# Mutating a nanobody against a nuclear transport factor 2 family protein

The target is a nuclear transport factor 2 family protein from Bacteroidota.

Target sequence: MATNTHLLKKISEEFAKGNLEFSRDYLADDVKWSILGNDTIIGKEQVLEVSKMLQLQSFPVITIKNVVSEGDFVIVESTGEAKTKNGKPYNQTYCDVFWFNNENLQEITTYLDTVLIKEALADS

Starting nanobody, numbered sequentially along the chain: QVQLQESGGGLVQSGGSLRLSCAASRNDSRIFFLGWYRQAPGNQRELVASINFLGFTDYVDSVKGRFTISRDIAENTVYLQMNSLNPEDTAVYYCKGLVNYREKLGHYWGKGTQVTVSS

The two are predicted to dock like this:
Amino acid sequence: MATNTHLLKKISEEFAKGNLEFSRDYLADDVKWSILGNDTIIGKEQVLEVSKMLQLQSFPVITIKNVVSEGDFVIVESTGEAKTKNGKPYNQTYCDVFWFNNENLQEITTYLDTVLIKEALADS
Amino acid sequence: QVQLQESGGGLVQSGGSLRLSCAASRNDSRIFFLGWYRQAPGNQRELVASINFLGFTDYVDSVKGRFTISRDIAENTVYLQMNSLNPEDTAVYYCKGLVNYREKLGHYWGKGTQVTVSS
């Protein structure tokens, strides 16, 4: 069965925005999520738990900038806007690379501004 | 095996300050989320403050403006600065973390540290 490119883009966009209700059904059981500067998270339940914990806190407002697909890959460029506890702007940029095995999301790699994270943790 | 350890509790007079620390026993572990909880006698544990690996924090209303949670990545330690303490803050304070160590992600509790605020 041919993979629906629109579905792969939709899965990727919804994951990038933190919509777990849509994305959870497409996560492979052994999915890997690598976030630059952090350890790799392995497993569907583990990925969902980290995503849930992020949503329970002051989650950045995500704006999708660009979505590009090629073969079994989707790339989502986005920004996340929030404020730190001291009221300073937190204006993160993201590049998420999604790799699919058919309709199963198998690998996720998130690139972001690690200096911004280091500064936010030091001021918090 | 990862362990979390609290320190910095003690006896303080009303209006005083304390700084609690929560350190992970493994320096090659990663704390994704950490919450400070407290439990007064006869009560359930309640979340007081939390911080995630992206620097976002949250506080229960009763401590906003008085307590500050922060993190030192290099020391793999999370702090709770408690100012303007009052007797109602008397409790055992626990840290609970979502910690990744060698590709195992899990929730861990510390053993607790007593904070006693005298009037």
């Amino acid at each position: 069965m041919a993979t629906n490119t629109h579905l792969l883009k939709k899965i990727s966009e919804e994951f990038a925005k933190g919509n777990l209700e849509f994305s959870r059904d497409y996560l492979a059981d052994d999915v890997k999520w690598s976030i630059l500067g952090n350890d790799t998270i392995i497993g569907k339940e583990q990925v969902l738990e980290v995503s849930k914990m992020l949503q329970l806190q002051s989650f950045p407002v995500i704006t999708i900038k660009n979505v590009v697909s090629e073969g079994d890959f989707v790339i989502v460029e986005s920004t996340g806007e929030a404020k730190t506890k001291n009221g300073k702007p937190y204006n993160q940029t993201y590049c998420d690379v999604f790799w699919f095995n058919n309709e199963n999301l198998q690998e996720i790699t998130t690139y972001l501004d690690t200096v911004l994270i280091k500064e936010a943790l030091a001021d918090s | 095996q990862v362990q979390l350890q609290e320190s910095g509790g003690g006896l303080v007079q009303s209006g005083g300050s304390l700084r609690l620390s929560c350190a992970a026993s493994r320096n090659d572990s990663r704390i994704f989320f950490l919450g400070w909880y407290r439990q007064a006698p006869g009560n359930q544990r309640e979340l007081v403050a939390s911080i995630n690996f992206l620097g976002f924090t949250d506080y229960v209303d009763s401590v906003k403006g008085r307590f500050t949670i922060s993190r030192d990545i290099a020391e793999n330690t999370v702090y709770l600065q408690m100012n303007s303490l009052n007797p109602e803050d008397t409790a055992v304070y626990y840290c609970k973390g979502l910690v990744n160590y060698r590709e195992k992600l899990g929730h861990y509790w510390g053993k607790g540290t007593q904070v006693t605020v005298s009037s």

All structures and binding effects here are computational predictions, with no experimental measurements behind them.

## p.Leu54Ile and p.Asn100Asp

The binder's Leu54, in CDR2, rests against target Leu54 and Ile117, while its Asn100, in CDR3, hydrogen-bonds to target Asp39. Given p.Leu54Ile and p.Asn100Asp, the binder is predicted to bind far worse than the starting design, which remains the running best. No reliable pose emerges. Aspartate may be repelled by Asp39, or isoleucine's branch near the backbone may fit poorly.

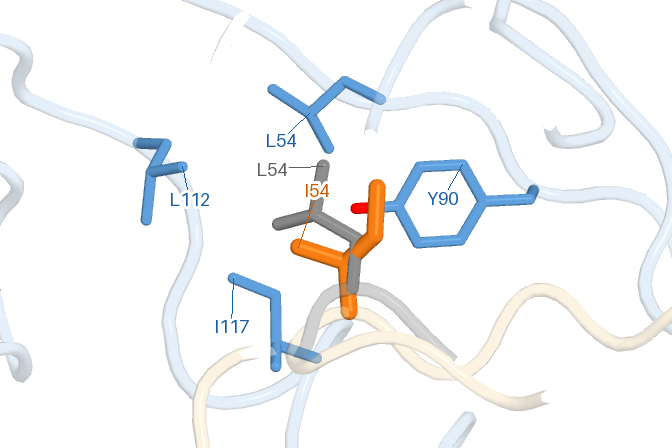
Mutation p.Leu54Ile, overlaid on the earlier pose near target Leu54 and Ile117, with the old side chain gray, the new one orange and target residues blue. The close-ups each come from a single predicted structure, whose polar contacts are dashed; the discussion ignores those that don't recur across predictions.

## p.Phe33Arg and p.Asn52Leu

In CDR1, Phe33 lies against the target's helical Val50, Met53, Leu54 and Gln57, and Asn52 of CDR2 hydrogen-bonds to that glutamine. The binder is altered by p.Phe33Arg and p.Asn52Leu, and its predicted grip loosens sharply. Its placement becomes uncertain. Arginine brings charge to a largely nonpolar patch and leucine cannot make the side-chain hydrogen bond, so either could be responsible.

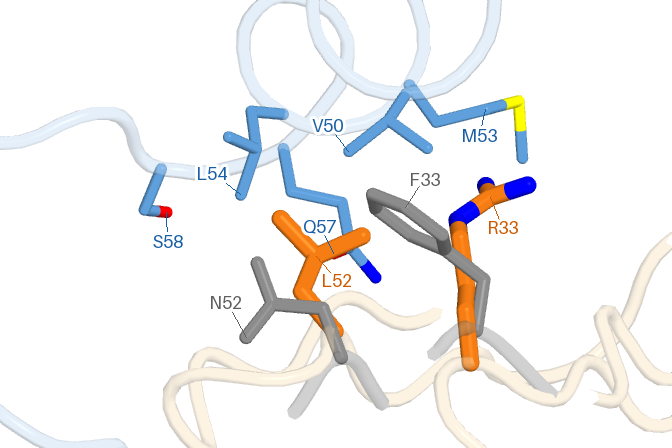
Mutations p.Phe33Arg and p.Asn52Leu, overlaid on the earlier pose near target Val50, Met53, Leu54 and Gln57.

## p.Phe32Ser and p.Phe53Met

The binder's Phe32 contacts target Ile41, and its Phe53 contacts Ile35, Asn38 and Leu54. The variant with p.Phe32Ser and p.Phe53Met is predicted to underperform the running best by a wide margin. It has no dependable pose, perhaps because removing both rings leaves too little nonpolar surface against the target.

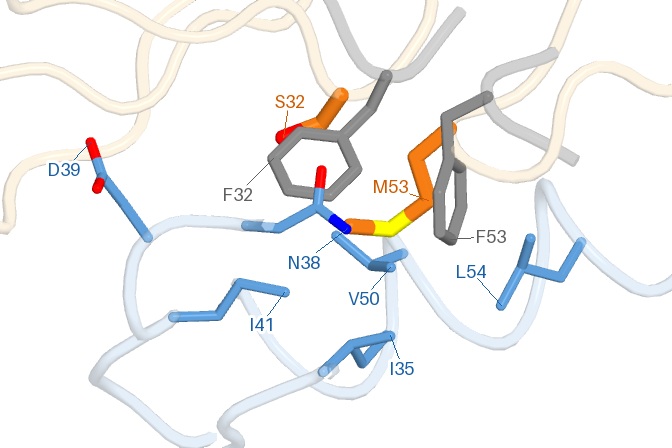
Mutations p.Phe32Ser and p.Phe53Met near target Ile35, Asn38, Ile41 and Leu54.

## p.Arg30Gln and p.Tyr59Phe

Arg30 in CDR1 touches target Asn38 and hydrogen-bonds to the backbone of Gly37, while Tyr59 in CDR2 grazes target Lys85. The design with p.Arg30Gln and p.Tyr59Phe is predicted to be affinity-enhancing and becomes the running best.

Gln30 sits against the target's Asn38 and Asp39 and hydrogen-bonds to the Asp39 backbone, while Phe59 makes no consistent contact. Framework Arg71 gains a backbone-to-backbone hydrogen bond with target Leu121, although Phe33 loses Val50 and Leu54. The shorter, neutral glutamine may fit the target loop better, but its effect is not isolated.

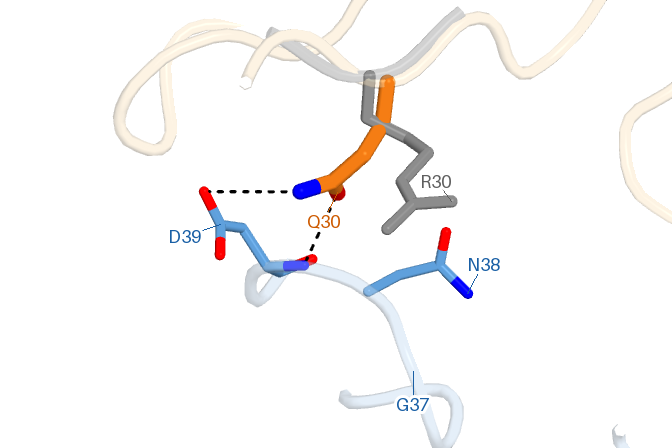
Mutation p.Arg30Gln beside target Gly37, Asn38 and Asp39.

## p.Gly55Trp

Gly55 in CDR2 only brushes target Ala120 and Leu121. If p.Gly55Trp goes ahead, the running best is expected to remain the better binder. Tryptophan does settle against Leu121, but the backbone hydrogen bonds from binder Arg71 to Leu121 and from binder Leu54 to target Tyr90 disappear. The bulky ring probably displaces its neighbors, costing more than it adds.

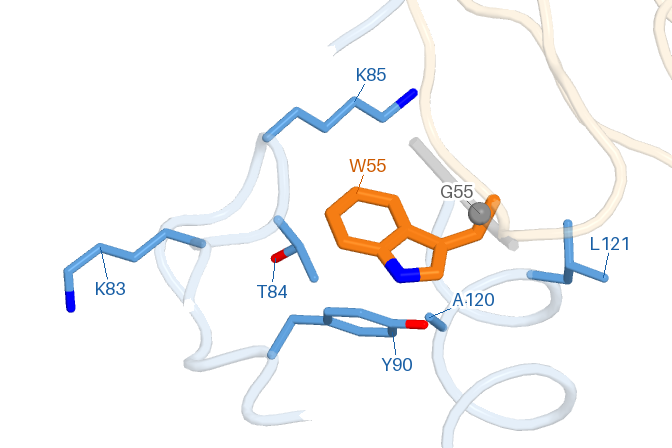
Mutation p.Gly55Trp near target Tyr90, Ala120 and Leu121.

## p.Phe33Leu and p.Glu103Gly

The binder's Phe33 now touches target Met53 and Gln57, and Glu103 in CDR3 touches target Ile42. In a word, the prediction for p.Phe33Leu with p.Glu103Gly is "better", and both are carried forward.

Leu33 keeps the Met53 contact, while Gly103 just skims Ile42 and Gln46. Binder Phe53 picks up Asn38 and Met53, and Gln30 gains a hydrogen bond to Asn38, though the bond to Tyr90 is lost. Leucine may leave Phe53 more room, or losing glutamate may help near an acidic target surface.

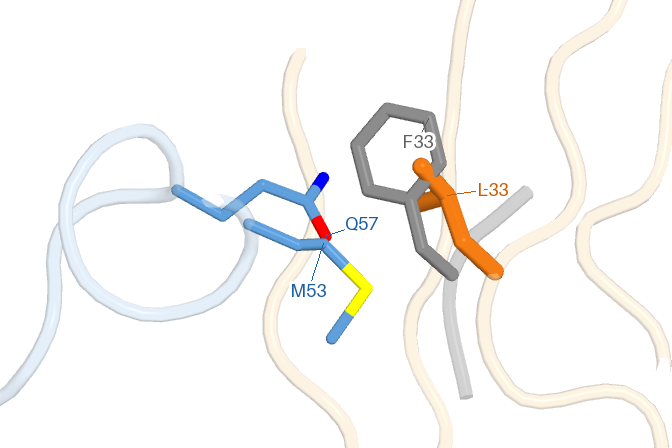
Mutation p.Phe33Leu beside target Met53 and Gln57.

## p.Thr57Trp

Thr57 in CDR2 has only glancing contact with target Lys85 and Ser124. If the binder is given p.Thr57Trp, it will likely bind far worse. The model cannot place it with confidence, which suggests that this polar edge has no room for so large a ring.

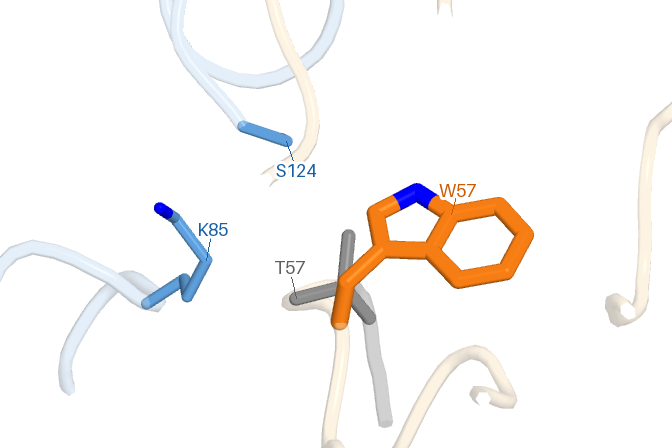
Mutation p.Thr57Trp, overlaid on the earlier pose near target Lys85 and Ser124.

## p.Gln30Arg and p.Phe59Tyr

The binder's Gln30 hydrogen-bonds to target Asn38 and the Asp39 backbone, and Phe59 now leans on target Lys85. The binder is altered by p.Gln30Arg and p.Phe59Tyr, restoring the starting residues, and its modelled grip weakens greatly. Arg30 bonds only to the Gly37 backbone, and Tyr59 hardly reaches Lys85. This supports keeping glutamine and phenylalanine, without showing which matters more.

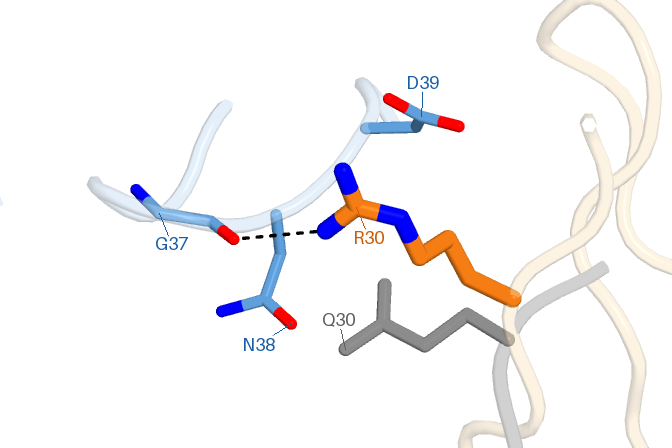
Mutation p.Gln30Arg beside target Gly37, Asn38 and Asp39.

## p.Leu54Ile and p.His107Arg

Binder Leu54 touches target Leu54, and His107 in CDR3 hydrogen-bonds to target Glu49. With p.Leu54Ile and p.His107Arg, predicted binding falls far below the running best, and no trustworthy pose is found. Arginine could in principle pair with glutamate, so suspicion falls on isoleucine, present in two unsuccessful designs but never alone.

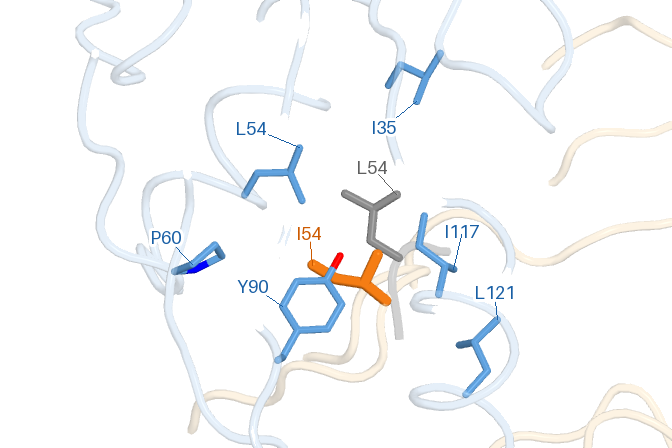
Mutation p.Leu54Ile among target Ile35, Leu54, Tyr90 and Ile117.

## p.Ser29Asp and p.Leu33Ile

In CDR1, Ser29 has no persistent target contact, while Leu33 rests on target Met53. The design with p.Ser29Asp and p.Leu33Ile is predicted to be strongly affinity-lowering. Its pose is unresolved. Isoleucine's different branching may disturb the fit at Met53, or the added negative charge may be unwelcome near the target's Asp39 loop.

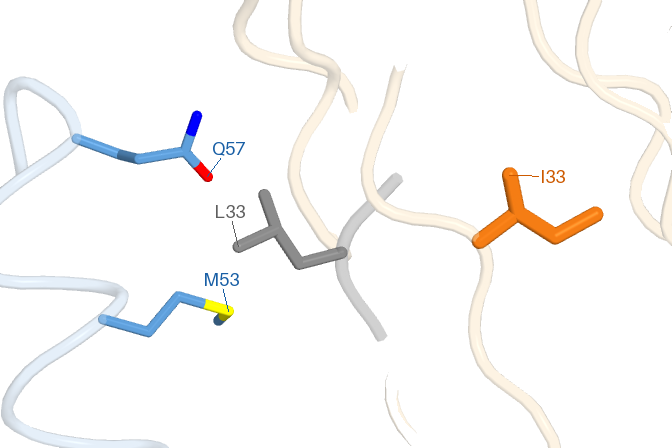
Mutation p.Leu33Ile, overlaid on the earlier pose near target Met53 and Gln57.

## p.Phe53Ile and p.Asn100Tyr

The binder's Phe53 nestles among target Ile35, Asn38, Val50 and Met53, and its Asn100 now hydrogen-bonds to the Thr40 backbone. If p.Phe53Ile and p.Asn100Tyr go ahead, the running best is expected to be much the better binder. No convincing complex forms in the model. Isoleucine probably cannot span the same surface as the ring, though tyrosine could also crowd the target loop.

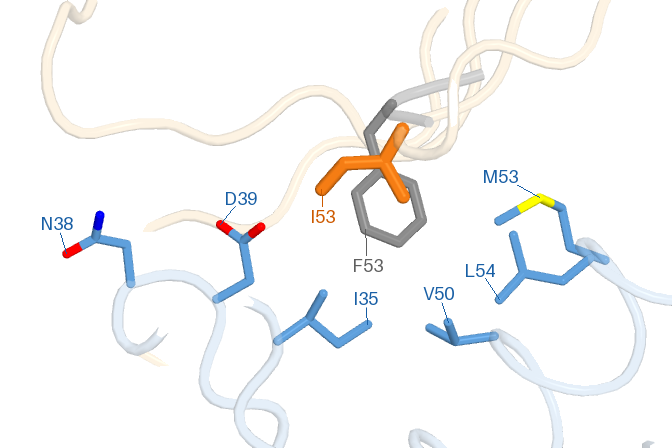
Mutation p.Phe53Ile among target Ile35, Asn38, Val50 and Met53.

## p.Asn52Arg and p.Leu98Tyr

Binder Asn52 touches target Met53 and hydrogen-bonds to Gln57, while Leu98 in CDR3 touches target Glu49. Summed up briefly, the forecast for p.Asn52Arg with p.Leu98Tyr is "much worse". There is no reliable pose to inspect, but both replacements are larger and may collide with the target helix.

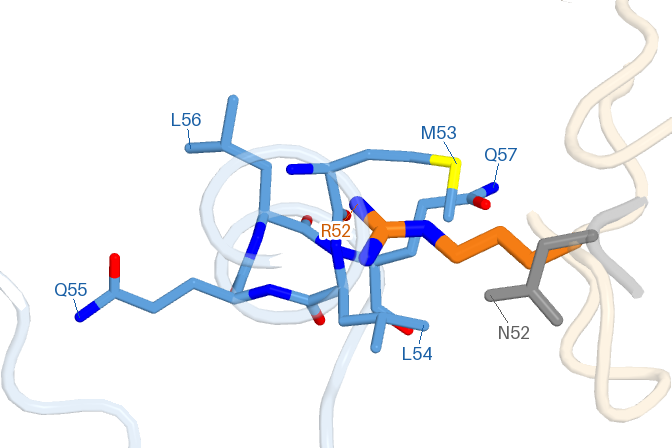
Mutation p.Asn52Arg, overlaid on the earlier pose near target Met53 and Gln57.

## p.Leu54Tyr and p.Leu105Ser

Binder Leu54 meets target Leu54, and Leu105 in CDR3 lies against target Gln46 with a backbone hydrogen bond to it. Given p.Leu54Tyr and p.Leu105Ser, the binder will likely bind far worse.

Tyr54 reaches the target's Trp33, Ile35, Leu54, Phe59, Tyr94 and Leu112, but the pose shifts. Gln30 loses its hydrogen bonds to Asn38 and Asp39, and Ser105 touches Gln46 without the backbone bond. Burying one side chain more fully seems a poor trade if it pulls other loops out of place.

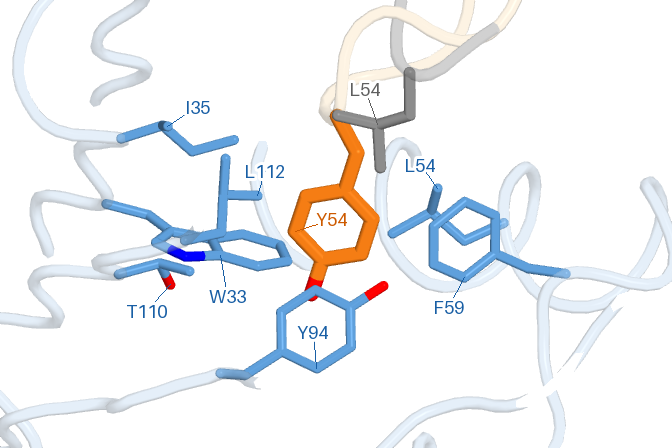
Mutation p.Leu54Tyr among target Trp33, Ile35, Leu54, Phe59, Tyr94 and Leu112.

## p.Asn52Thr and p.Leu54Trp

In CDR2, Asn52 contacts target Met53 and Gln57, and Leu54 contacts target Leu54. The binder is altered by p.Asn52Thr and p.Leu54Trp, and its computed grip slackens severely, with no settled pose. Threonine may be too short to reach Gln57, and tryptophan may be too large for leucine's place.

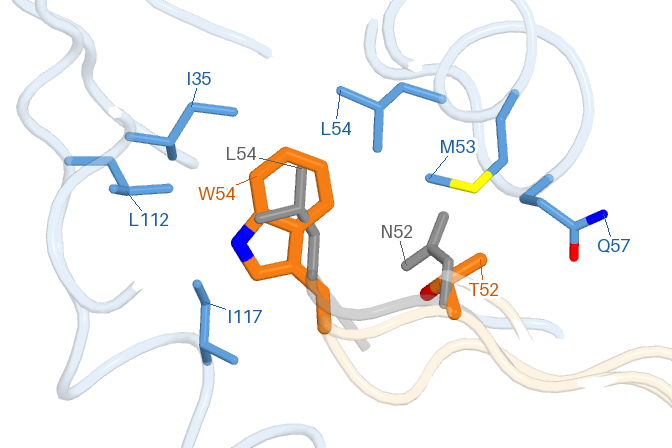
Mutations p.Asn52Thr and p.Leu54Trp near target Met53, Leu54, Gln57 and Ile117.

## p.Gln30His and p.Lys104Glu

The binder's Gln30 bonds to the target loop at Asn38 and Asp39, while Lys104 in CDR3 lightly touches target Gln46. The variant with p.Gln30His and p.Lys104Glu is predicted to trail the running best badly. Its position on the target is uncertain. Histidine may miss glutamine's hydrogen bonds, and the charge reversal may be unfavorable near target Glu49.

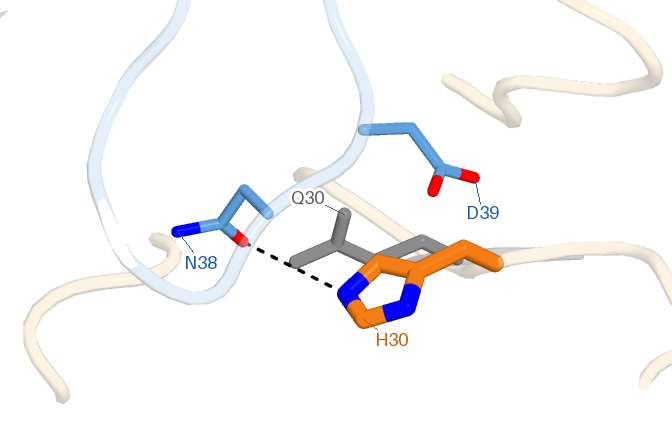
Mutation p.Gln30His beside target Asn38 and Asp39.

## p.Asn100Leu

Asn100 in CDR3 hydrogen-bonds to the backbone of target Thr40. Variant p.Asn100Leu is predicted to be affinity-enhancing and becomes the running best. Leu100 gives up that bond and lies against target Asp39, while binder Leu54 regains its backbone hydrogen bond to Tyr90. The gain belongs to this mutation alone, but the local contacts do not readily explain it. The whole binder may sit slightly better.

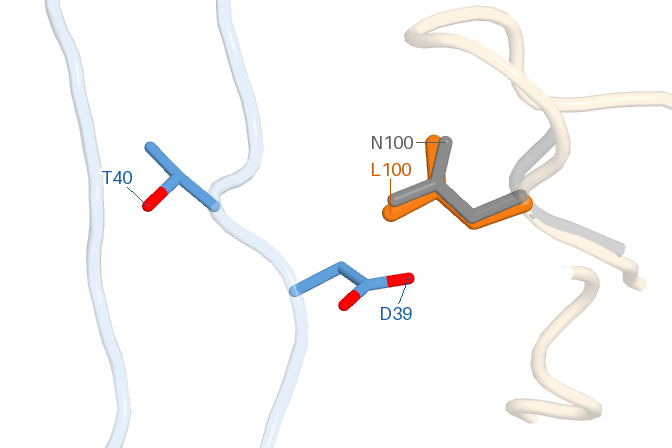
Mutation p.Asn100Leu beside target Asp39 and Thr40.

## What this target wants from a binder

The best design overall carries p.Arg30Gln, p.Phe33Leu, p.Tyr59Phe, p.Asn100Leu and p.Glu103Gly. It has a confidently modelled interface and is predicted to bind far better than the start.

Final sequence: QVQLQESGGGLVQSGGSLRLSCAASRNDSQIFLLGWYRQAPGNQRELVASINFLGFTDFVDSVKGRFTISRDIAENTVYLQMNSLNPEDTAVYYCKGLVLYRGKLGHYWGKGTQVTVSS

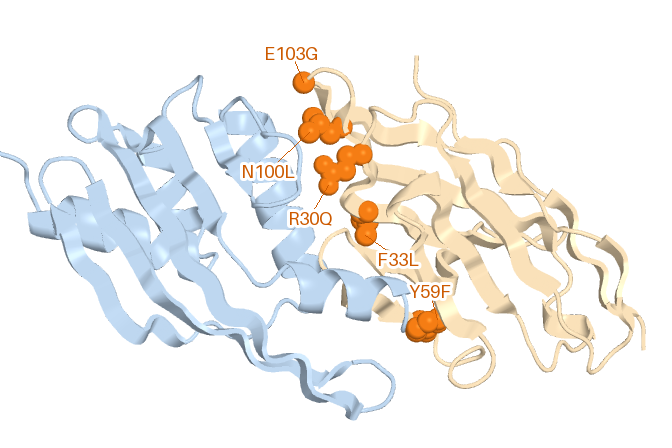
The final complex, with the target pale blue, the binder pale orange and side chains that differ from the start as orange spheres.

The predictions favor a nonpolar core of binder Phe32, Leu33, Phe53 and Leu54, covering target Ile35, Ile41, Val50, Met53 and Leu54. Compact, polar Asn52 sits beside it against Gln57, while Phe56 meets target Pro60 and Tyr90 and Phe59 meets Lys85.

Around this core, they favor a neutral amide at binder position 30 to bond with the Asn38 and Asp39 loop, and leucine at 100 alongside. The backbones of Gly103 and Leu105 hold target Gln46, His107 bonds to Glu49, and framework Arg71 and Ile73 meet Leu121.

They disfavor tryptophan at binder positions 55 and 57. Every design replacing Asn52, Phe53 or Leu54, or adding a negative charge, also fares much worse, although each carries a second mutation. Even hydrophobic substitutes such as isoleucine call for caution, since this surface appears to select for shape as well as chemistry.